# Mutating a minibinder against a DUF7674 domain-containing protein

The target was a DUF7674 domain-containing protein from Gammaproteobacteria.

Target sequence: MNYPEWDESVSDRVLISEFYDQLLKRYPEVREDIEFNEGLLHLDMASLQRVAEKLCKERKLAELESCFLWVNSLFCRSRNELLNAINVSFLECFLYTPYLSKQEFKNAMPPELYQGYEEIMSYIEELGKQSISQ

Starting binder sequence: SKLERIVEIYRRRVRESGLDDPFEDAVELVLKVKKDDNPEEVADKIVDKLEDVISEKARKKLKKHLIKALSKGDPEEAAQIIYYFVLSYR

A model of the two together, with the target as the first chain:
């Protein structure tokens, strides 16, 4: 993976356990998805992202900020599997159908998470420059 | 379309891993899916395209998730699922 903080020599196993310990306490509505996904981290992170994206769509900004604060606490400590899942299956997904403006995301995200979001936006934008719409 | 843009981003990321040909074959089936298509039949074809890339155990899980996404009529989720498996769950 080519994310800046990624370090294959470090395991995120403890942080992944923390993620799962908190996930159903915070968002019981994803229980059916979590049971169906049988421990596939990217799919479970994507289920959380859909909860957050719905909060964006419905403009429930206080709840969204609470979600981002929690994800940020994991983001800042992750170095490997969990970092990759947050980048790919959480942050990147907000770029495909943005219900909030860039400034609104900046206001809602803690600074570390917003920096991660902005770096992905820049990376995707750079890929777009190399893509020919034909 | 949003789906075509998402797939293009996924192609570029998968290309960095050298898996772009089997990924392209699988995703092309998602791009052609119609609402009346049988989700299980489409999922089987997709999984077959990934036979040399993804282990048999992972392909069984992939099929299960593809059927769910396709049954909901969500080709974007189906493409995302293929992407996650090709990159992370081989």
């Amino acid at each position: 993976m080519n994310y800046p903080e990624w370090d294959e020599s470090v395991s995120d196993r403890v942080l992944i356990s923390e993620f799962y310990d908190q996930l159903l306490k915070r968002y019981p509505e994803v229980r059916e998805d979590i049971e169906f996904n049988e421990g596939l981290l990217h799919l479970d992170m994507a289920s959380l992202q859909r909860v957050a994206e719905k909060l964006c769509k419905e403009r429930k900004l206080a709840e969204l900020e609470s979600c981002f604060l929690w994800v940020n606490s994991l983001f800042c400590r992750s170095r490997n599997e969990l970092l990759n899942a947050i980048n790919v299956s959480f942050l990147e997904c907000f770029l495909y159908t943005p219900y909030l403006s860039k400034q609104e995301f900046k206001n809602a995200m803690p600074p570390e998470l917003y920096q991660g979001y902005e770096e992905i936006m820049s990376y995707i934008e750079e890929l777009g420059k190399q893509s020919i719409s034909q | 379309s949003k789906l075509e843009r998402i797939v293009e981003i996924y192609r570029r990321r998968v290309r960095e891993s050298g898996l772009d040909d089997p990924f392209e074959d699988a995703v092309e089936l998602v791009l052609k899916v119609k609402k009346d298509d049988n989700p299980e039949e489409v999922a089987d074809k997709i999984v077959d395209k990934l036979e040399d890339v993804i282990s048999e155990k992972a392909r069984k899980k992939l099929k299960k998730h593809l059927i769910k996404a396709l049954s909901k009529g969500d080709p974007e989720e189906a493409a995302q699922i293929i992407y996650y498996f090709v990159l992370s769950y081989r």

Every structure and every effect on binding described here was predicted computationally, and none was measured.

## 1. E77Q

Once E77Q was introduced, the predicted interaction with the target strengthened. Both the glutamate and the glutamine, on binder helix 5, only grazed target R50, so the contacts did not explain why removing the negative charge helped. This variant became the working design.

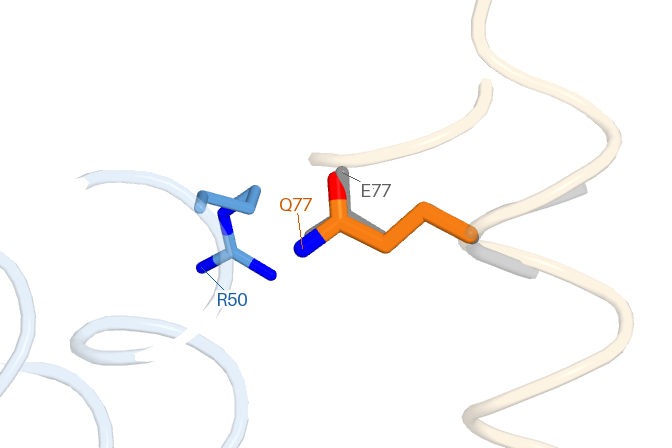
E77Q beside target R50, with the old side chain in gray, the new one in orange and the target in blue. The close-ups each come from a single predicted structure, whose polar contacts are dashed; the discussion ignores those that don't recur across predictions.

## 2. Y84M

Y84M was predicted to be about level with the working design. On binder helix 5, methionine kept the tyrosine's packing against target H42, L43 and S89 but lost its hydrogen bond to S89, suggesting that the hydroxyl was dispensable. The mutation was not kept.

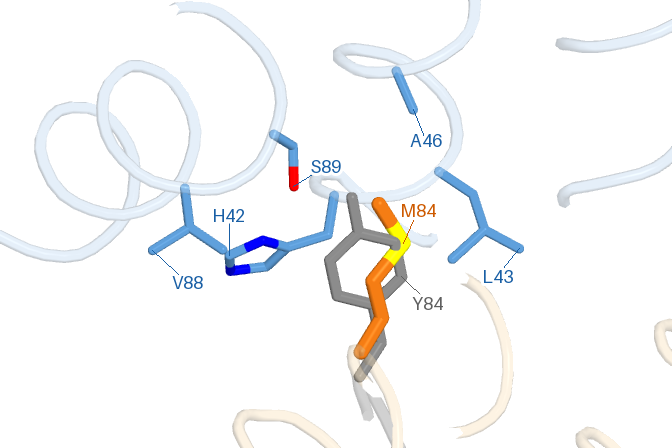
Y84M with target H42, L43, A46, V88 and S89.

## 3. Y89E

The binder bearing Y89E was predicted to engage the target far less tightly than the working design. Binder Y89, in the loop after helix 5, had rested against target L40 and H42 and hydrogen-bonded to the backbone of L41 and H42. Glutamate kept only the L40 contact, probably a poor setting for a charged group, and was discarded.

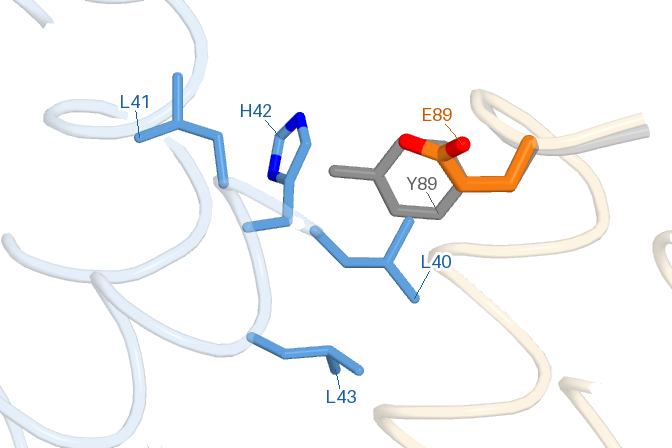
Y89E with target L40, L41, H42 and L43.

## 4. Y89W

With Y89W in place, the modelled interaction weakened sharply. Tryptophan still met target L40, but lost the packing against H42 and the hydrogen bonds to the target backbone. An aromatic ring alone was apparently not enough, and the site seemed to need tyrosine's shape and hydroxyl. Binder Y89 stayed.

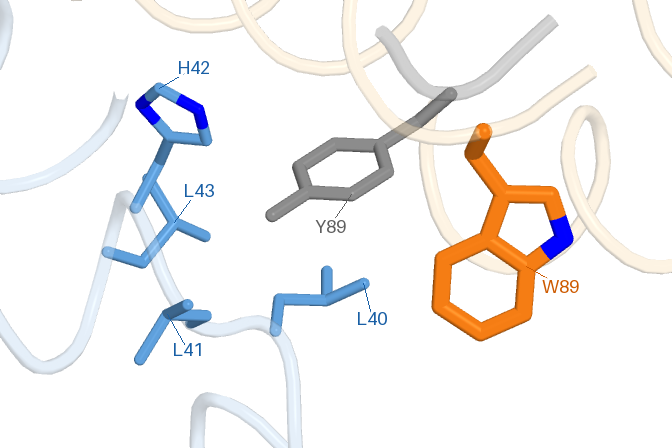
Y89W with target L40, L41, H42 and L43.

## 5. R13N

R13N came out as probably looser than the working design in the prediction. On binder helix 1, arginine had formed a salt bridge with target E92 and lain against Y123. The shorter, neutral asparagine hydrogen-bonded to target Y123, and binder R12 gained a bond to target S131, but these apparently did not make up for the lost charge pair. The mutation was dropped.

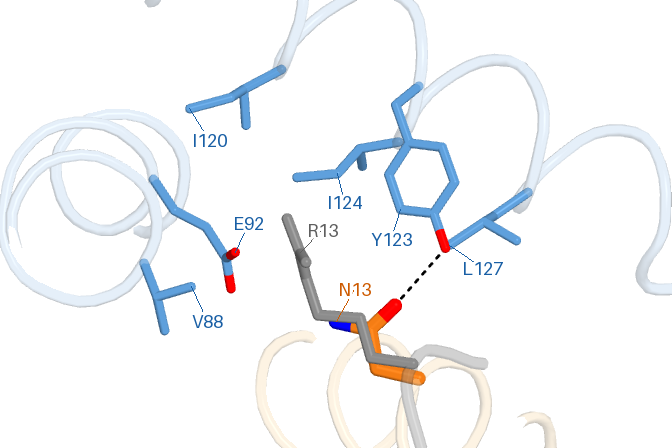
R13N with target V88, E92, I120, Y123, I124 and L127.

## 6. R13K

The binder carrying R13K was predicted to hold the target more tightly than the working design. Lysine preserved the salt bridge to target E92 and the packing against Y123. Together with R13N, this suggested that a positive charge on a long side chain mattered, although no new contact explained lysine's advantage over arginine. R13K joined E77Q in the working design.

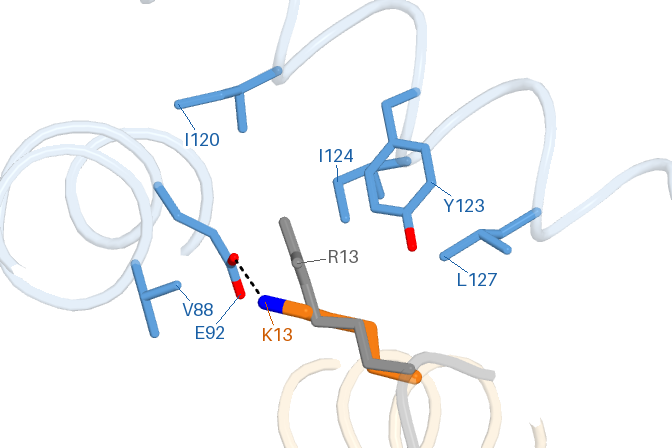
R13K with target V88, E92, I120, Y123, I124 and L127.

## 7. F85M

Once F85M was made, the computed interaction became much weaker. The phenylalanine on binder helix 5 had leaned on target L40, which methionine scarcely reached. A flexible chain was probably a poor substitute for the broad, rigid ring, though both are hydrophobic. Binder F85 was retained.

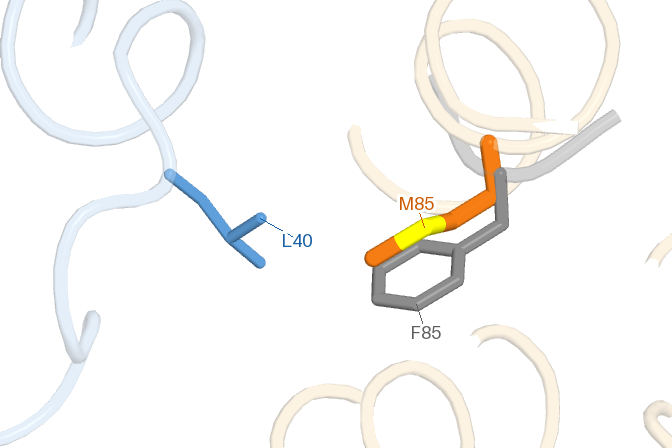
F85M beside target L40.

## 8. H65Q

H65Q was flagged as much looser in predicted binding than the working design. The histidine on binder helix 4 had nestled against target F36, N37 and L43. Glutamine lost N37 and hydrogen-bonded to the backbone of target F36, while binder K64 lost its own bond to that backbone. The new polar arrangement may have fitted this patch poorly, and it was not adopted.

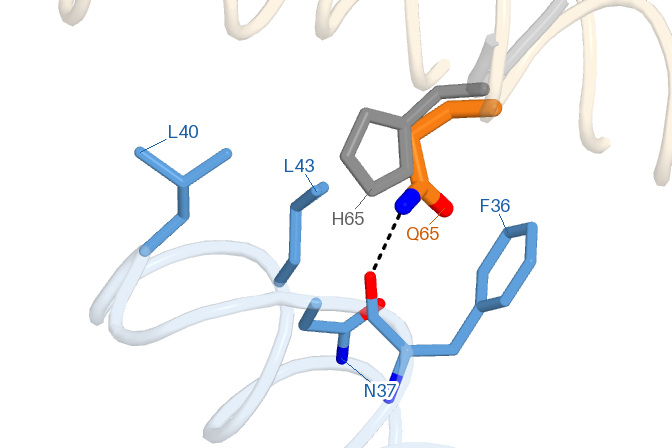
H65Q with target F36, N37, L40 and L43.

## 9. I9F

The binder bearing I9F was expected to engage the target far less tightly than the working design. On binder helix 1, phenylalanine kept the isoleucine's contacts with target Y96 and I124 and added L95. On helix 4, however, binder K64 lost its hydrogen bond to target F36, and binder K68 its salt bridge to target D33. The bulkier ring may have shifted how the binder sat, and isoleucine was kept.

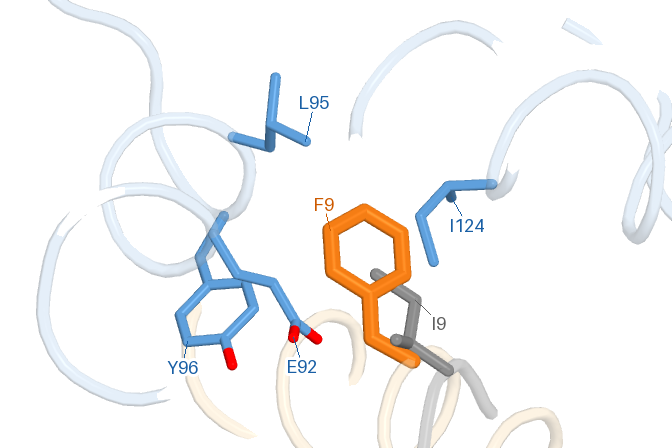
I9F with target E92, L95, Y96 and I124.

## 10. Y10N

After Y10N was introduced, the predicted interaction persisted essentially unaltered. The tyrosine on binder helix 1 had hydrogen-bonded to target Y96, whereas asparagine only brushed target E92 and Y96. Binder Q80 picked up a hydrogen bond to target Y96, perhaps compensating. The working design did not change.

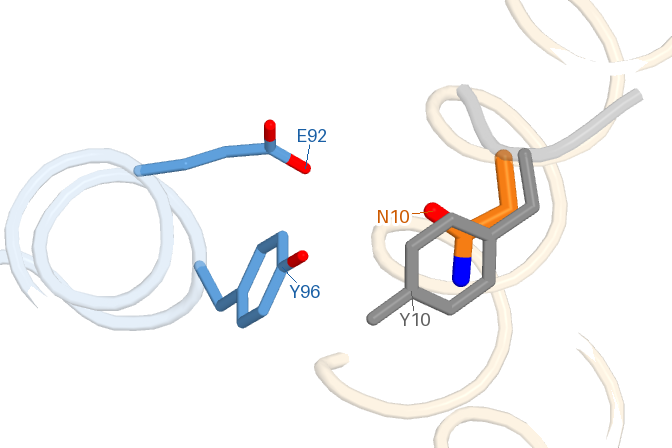
Y10N with target E92 and Y96.

## 11. Y84I

Y84I registered in the prediction as probably tighter than the working design. Isoleucine stayed against target H42 and L43 and gave up S89. Nearby on helix 5, binder Y83 gained packing and a hydrogen bond with target E92, and binder S88 a hydrogen bond to target H42. The compact, branched side chain may have let the helix settle in a way that methionine had not. Y84I was carried forward with R13K/E77Q.

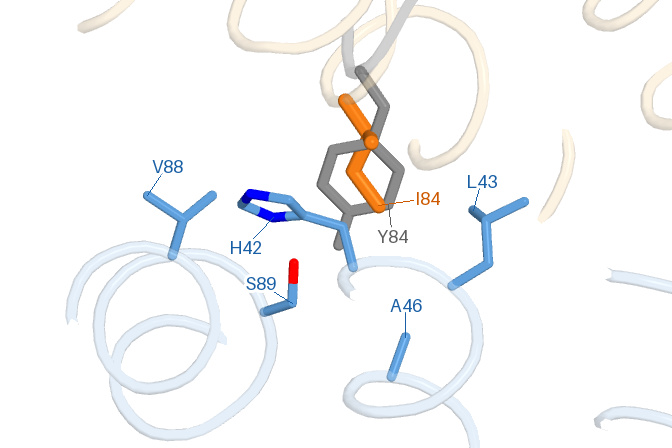
Y84I with target H42, L43, A46, V88 and S89.

## 12. F85V

The binder with F85V was modelled as gripping the target much less tightly than the working design. Valine touched target L43 instead of L40. Binder K57 gained contacts with target E38 and L40, but binder K64 lost its bonds to target F36 and E38. As with methionine, the loss of the ring against target L40 was a likely cause, and the mutation was rejected.

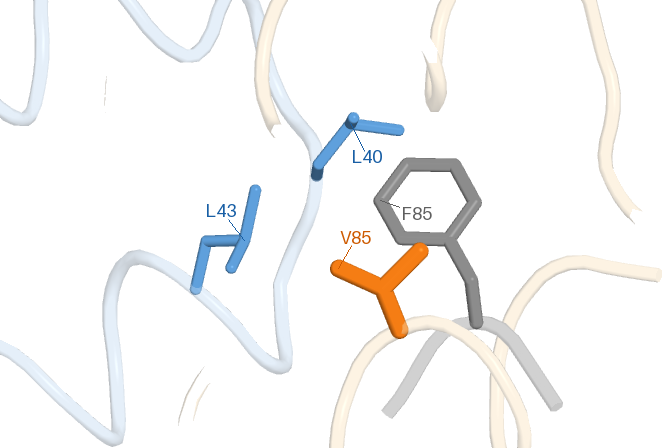
F85V with target L40 and L43.

## 13. K68H

Once K68H was in place, the computed interaction remained about the same. Lysine and histidine both lay against target F36 from binder helix 4. Because histidine is mostly neutral, a positive charge seemed unnecessary here. The mutation was not carried forward.

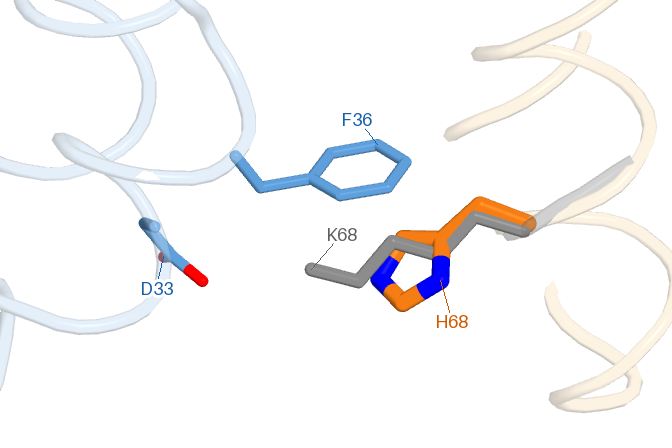
K68H with target D33 and F36.

## 14. E16D

E16D was probably indistinguishable from the working design in predicted binding. On binder helix 1, the shorter aspartate kept the hydrogen bond to target Y123 and the contact with L127, but no longer packed against Y123. New contacts from binder Y10 to target Y96 and from binder K13 to target I124 may have offset that. Glutamate stayed.

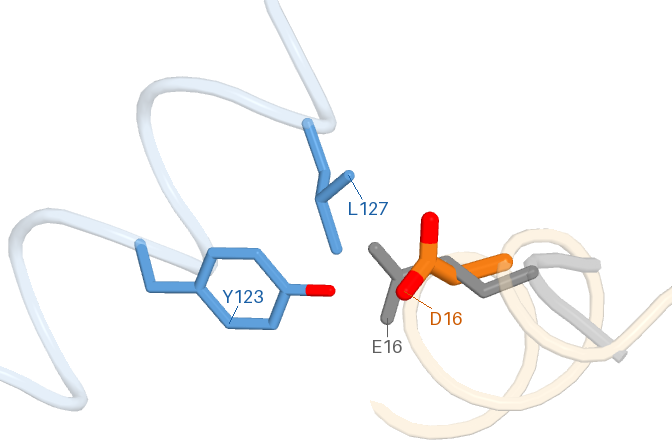
E16D with target Y123 and L127.

## 15. K68R

The binder bearing K68R was predicted to engage the target about as tightly as the working design. Arginine remained against target F36 and added a salt bridge to D33. Among other shifts, binder Q80 gained a hydrogen bond to target R50, while binder F85 lost its packing against target L40. Gains and losses may have cancelled, and lysine was retained.

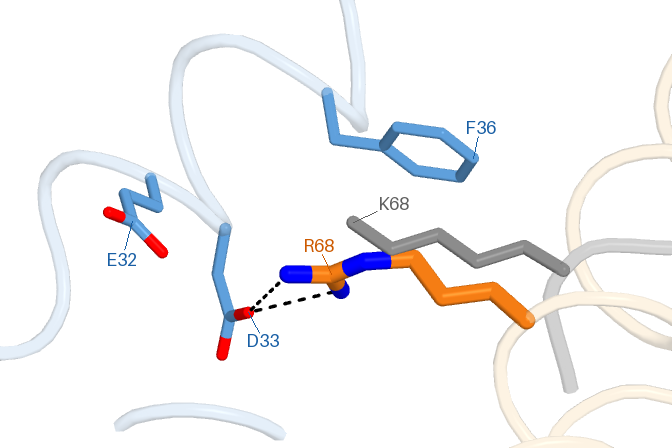
K68R with target E32, D33 and F36.

## 16. H65V

With H65V introduced, the modelled interaction held roughly steady. Valine kept target N37 and L43 and exchanged F36 for E38. Binder K64 also traded its F36 contacts for packing against target E38, whose backbone gained a hydrogen bond from binder K61. The K64 bond to target F36 was thus lost with both valine and glutamine, so that loss alone could hardly explain H65Q; keeping target N37 may have mattered more. Histidine stayed in the working design.

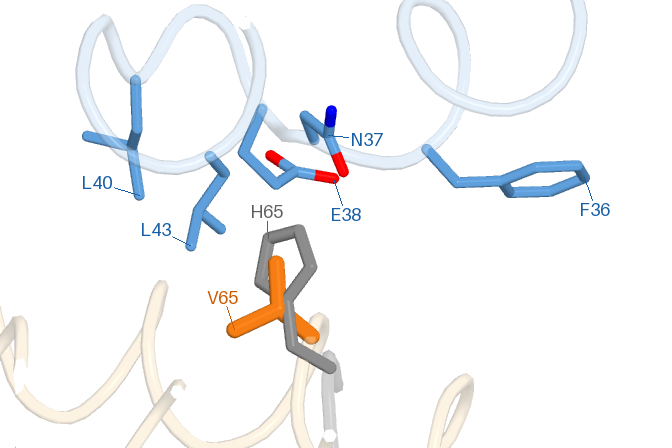
H65V with target F36, N37, E38, L40 and L43.

## 17. R12Q

R12Q was predicted to be roughly on a par with the working design. The arginine on binder helix 1 had hydrogen-bonded to the backbone of target I124 and touched L127 and G128. Glutamine kept L127 and bonded to target S131 instead, apparently an even trade. It was not adopted.

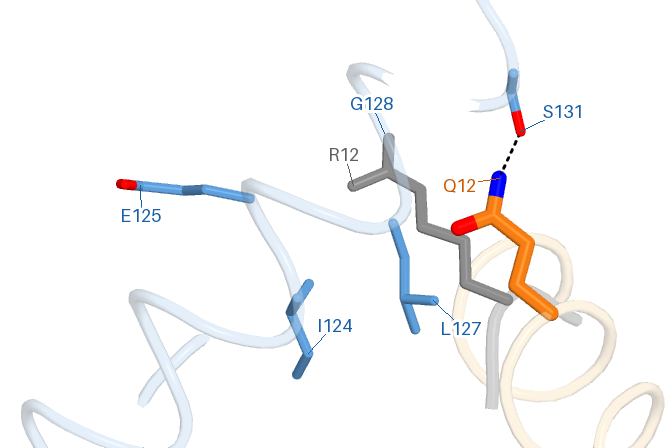
R12Q with target I124, E125, L127, G128 and S131.

## 18. K2N

The binder carrying K2N was expected to hold the target about as tightly as the working design. At the start of binder helix 1, asparagine preserved the hydrogen bond to target T97 without lysine's packing. Binder R5 gained bonds to the backbone of target L95 and Y96, possibly making up the difference. Lysine was kept.

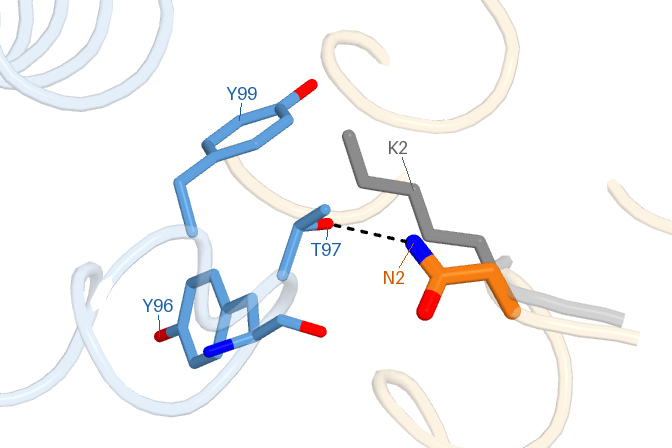
K2N with target Y96, T97 and Y99.

## 19. S88E

Once S88E was introduced, the predicted interaction was little changed. On binder helix 5, glutamate still lay against target H42 but hydrogen-bonded to target N84, where serine had bonded to H42. One polar contact seemed to stand in for the other, and the mutation was left out.

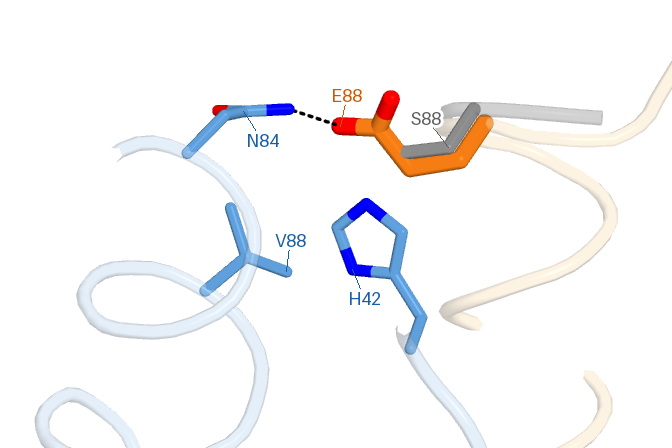
S88E with target H42, N84 and V88.

## The final design

The best design overall was R13K/E77Q/Y84I. Its predicted binding was far better than that of the starting binder, and its interface was modelled with confidence.

Final binder sequence: SKLERIVEIYRRKVRESGLDDPFEDAVELVLKVKKDDNPEEVADKIVDKLEDVISEKARKKLKKHLIKALSKGDPEQAAQIIYIFVLSYR

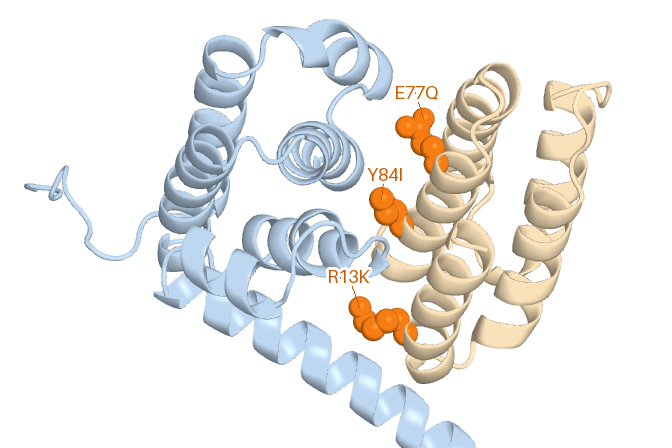
The whole final complex, with the target in pale blue, the binder in pale orange and the R13K/E77Q/Y84I side chains as orange spheres.

## What the target wanted from a binder

The predictions favored closely fitted side chains around target L40 to L43. Binder position 89 called for tyrosine, which bonded to the backbone of target L41 and H42, and position 85 for phenylalanine against target L40. At binder position 84, compact isoleucine did better than tyrosine, whereas methionine had only matched it. Binder position 65 accepted histidine or valine, both of which touched target N37 and L43.

Along binder helix 1, the predictions favored isoleucine at position 9, against target Y96 and I124, and a positive charge at position 13, preferably lysine, paired with target E92. On helix 5, glutamine was preferred to glutamate at position 77, for no reason evident in the contacts. Binder positions 2, 10, 12, 16, 68 and 88 tolerated the substitutions tried without benefiting, even when a salt bridge was added.

The binder changes to avoid, by these predictions, were glutamate or tryptophan at 89, methionine or valine at 85, glutamine at 65, the bulk of phenylalanine at 9 and, less severely, a short neutral asparagine at 13.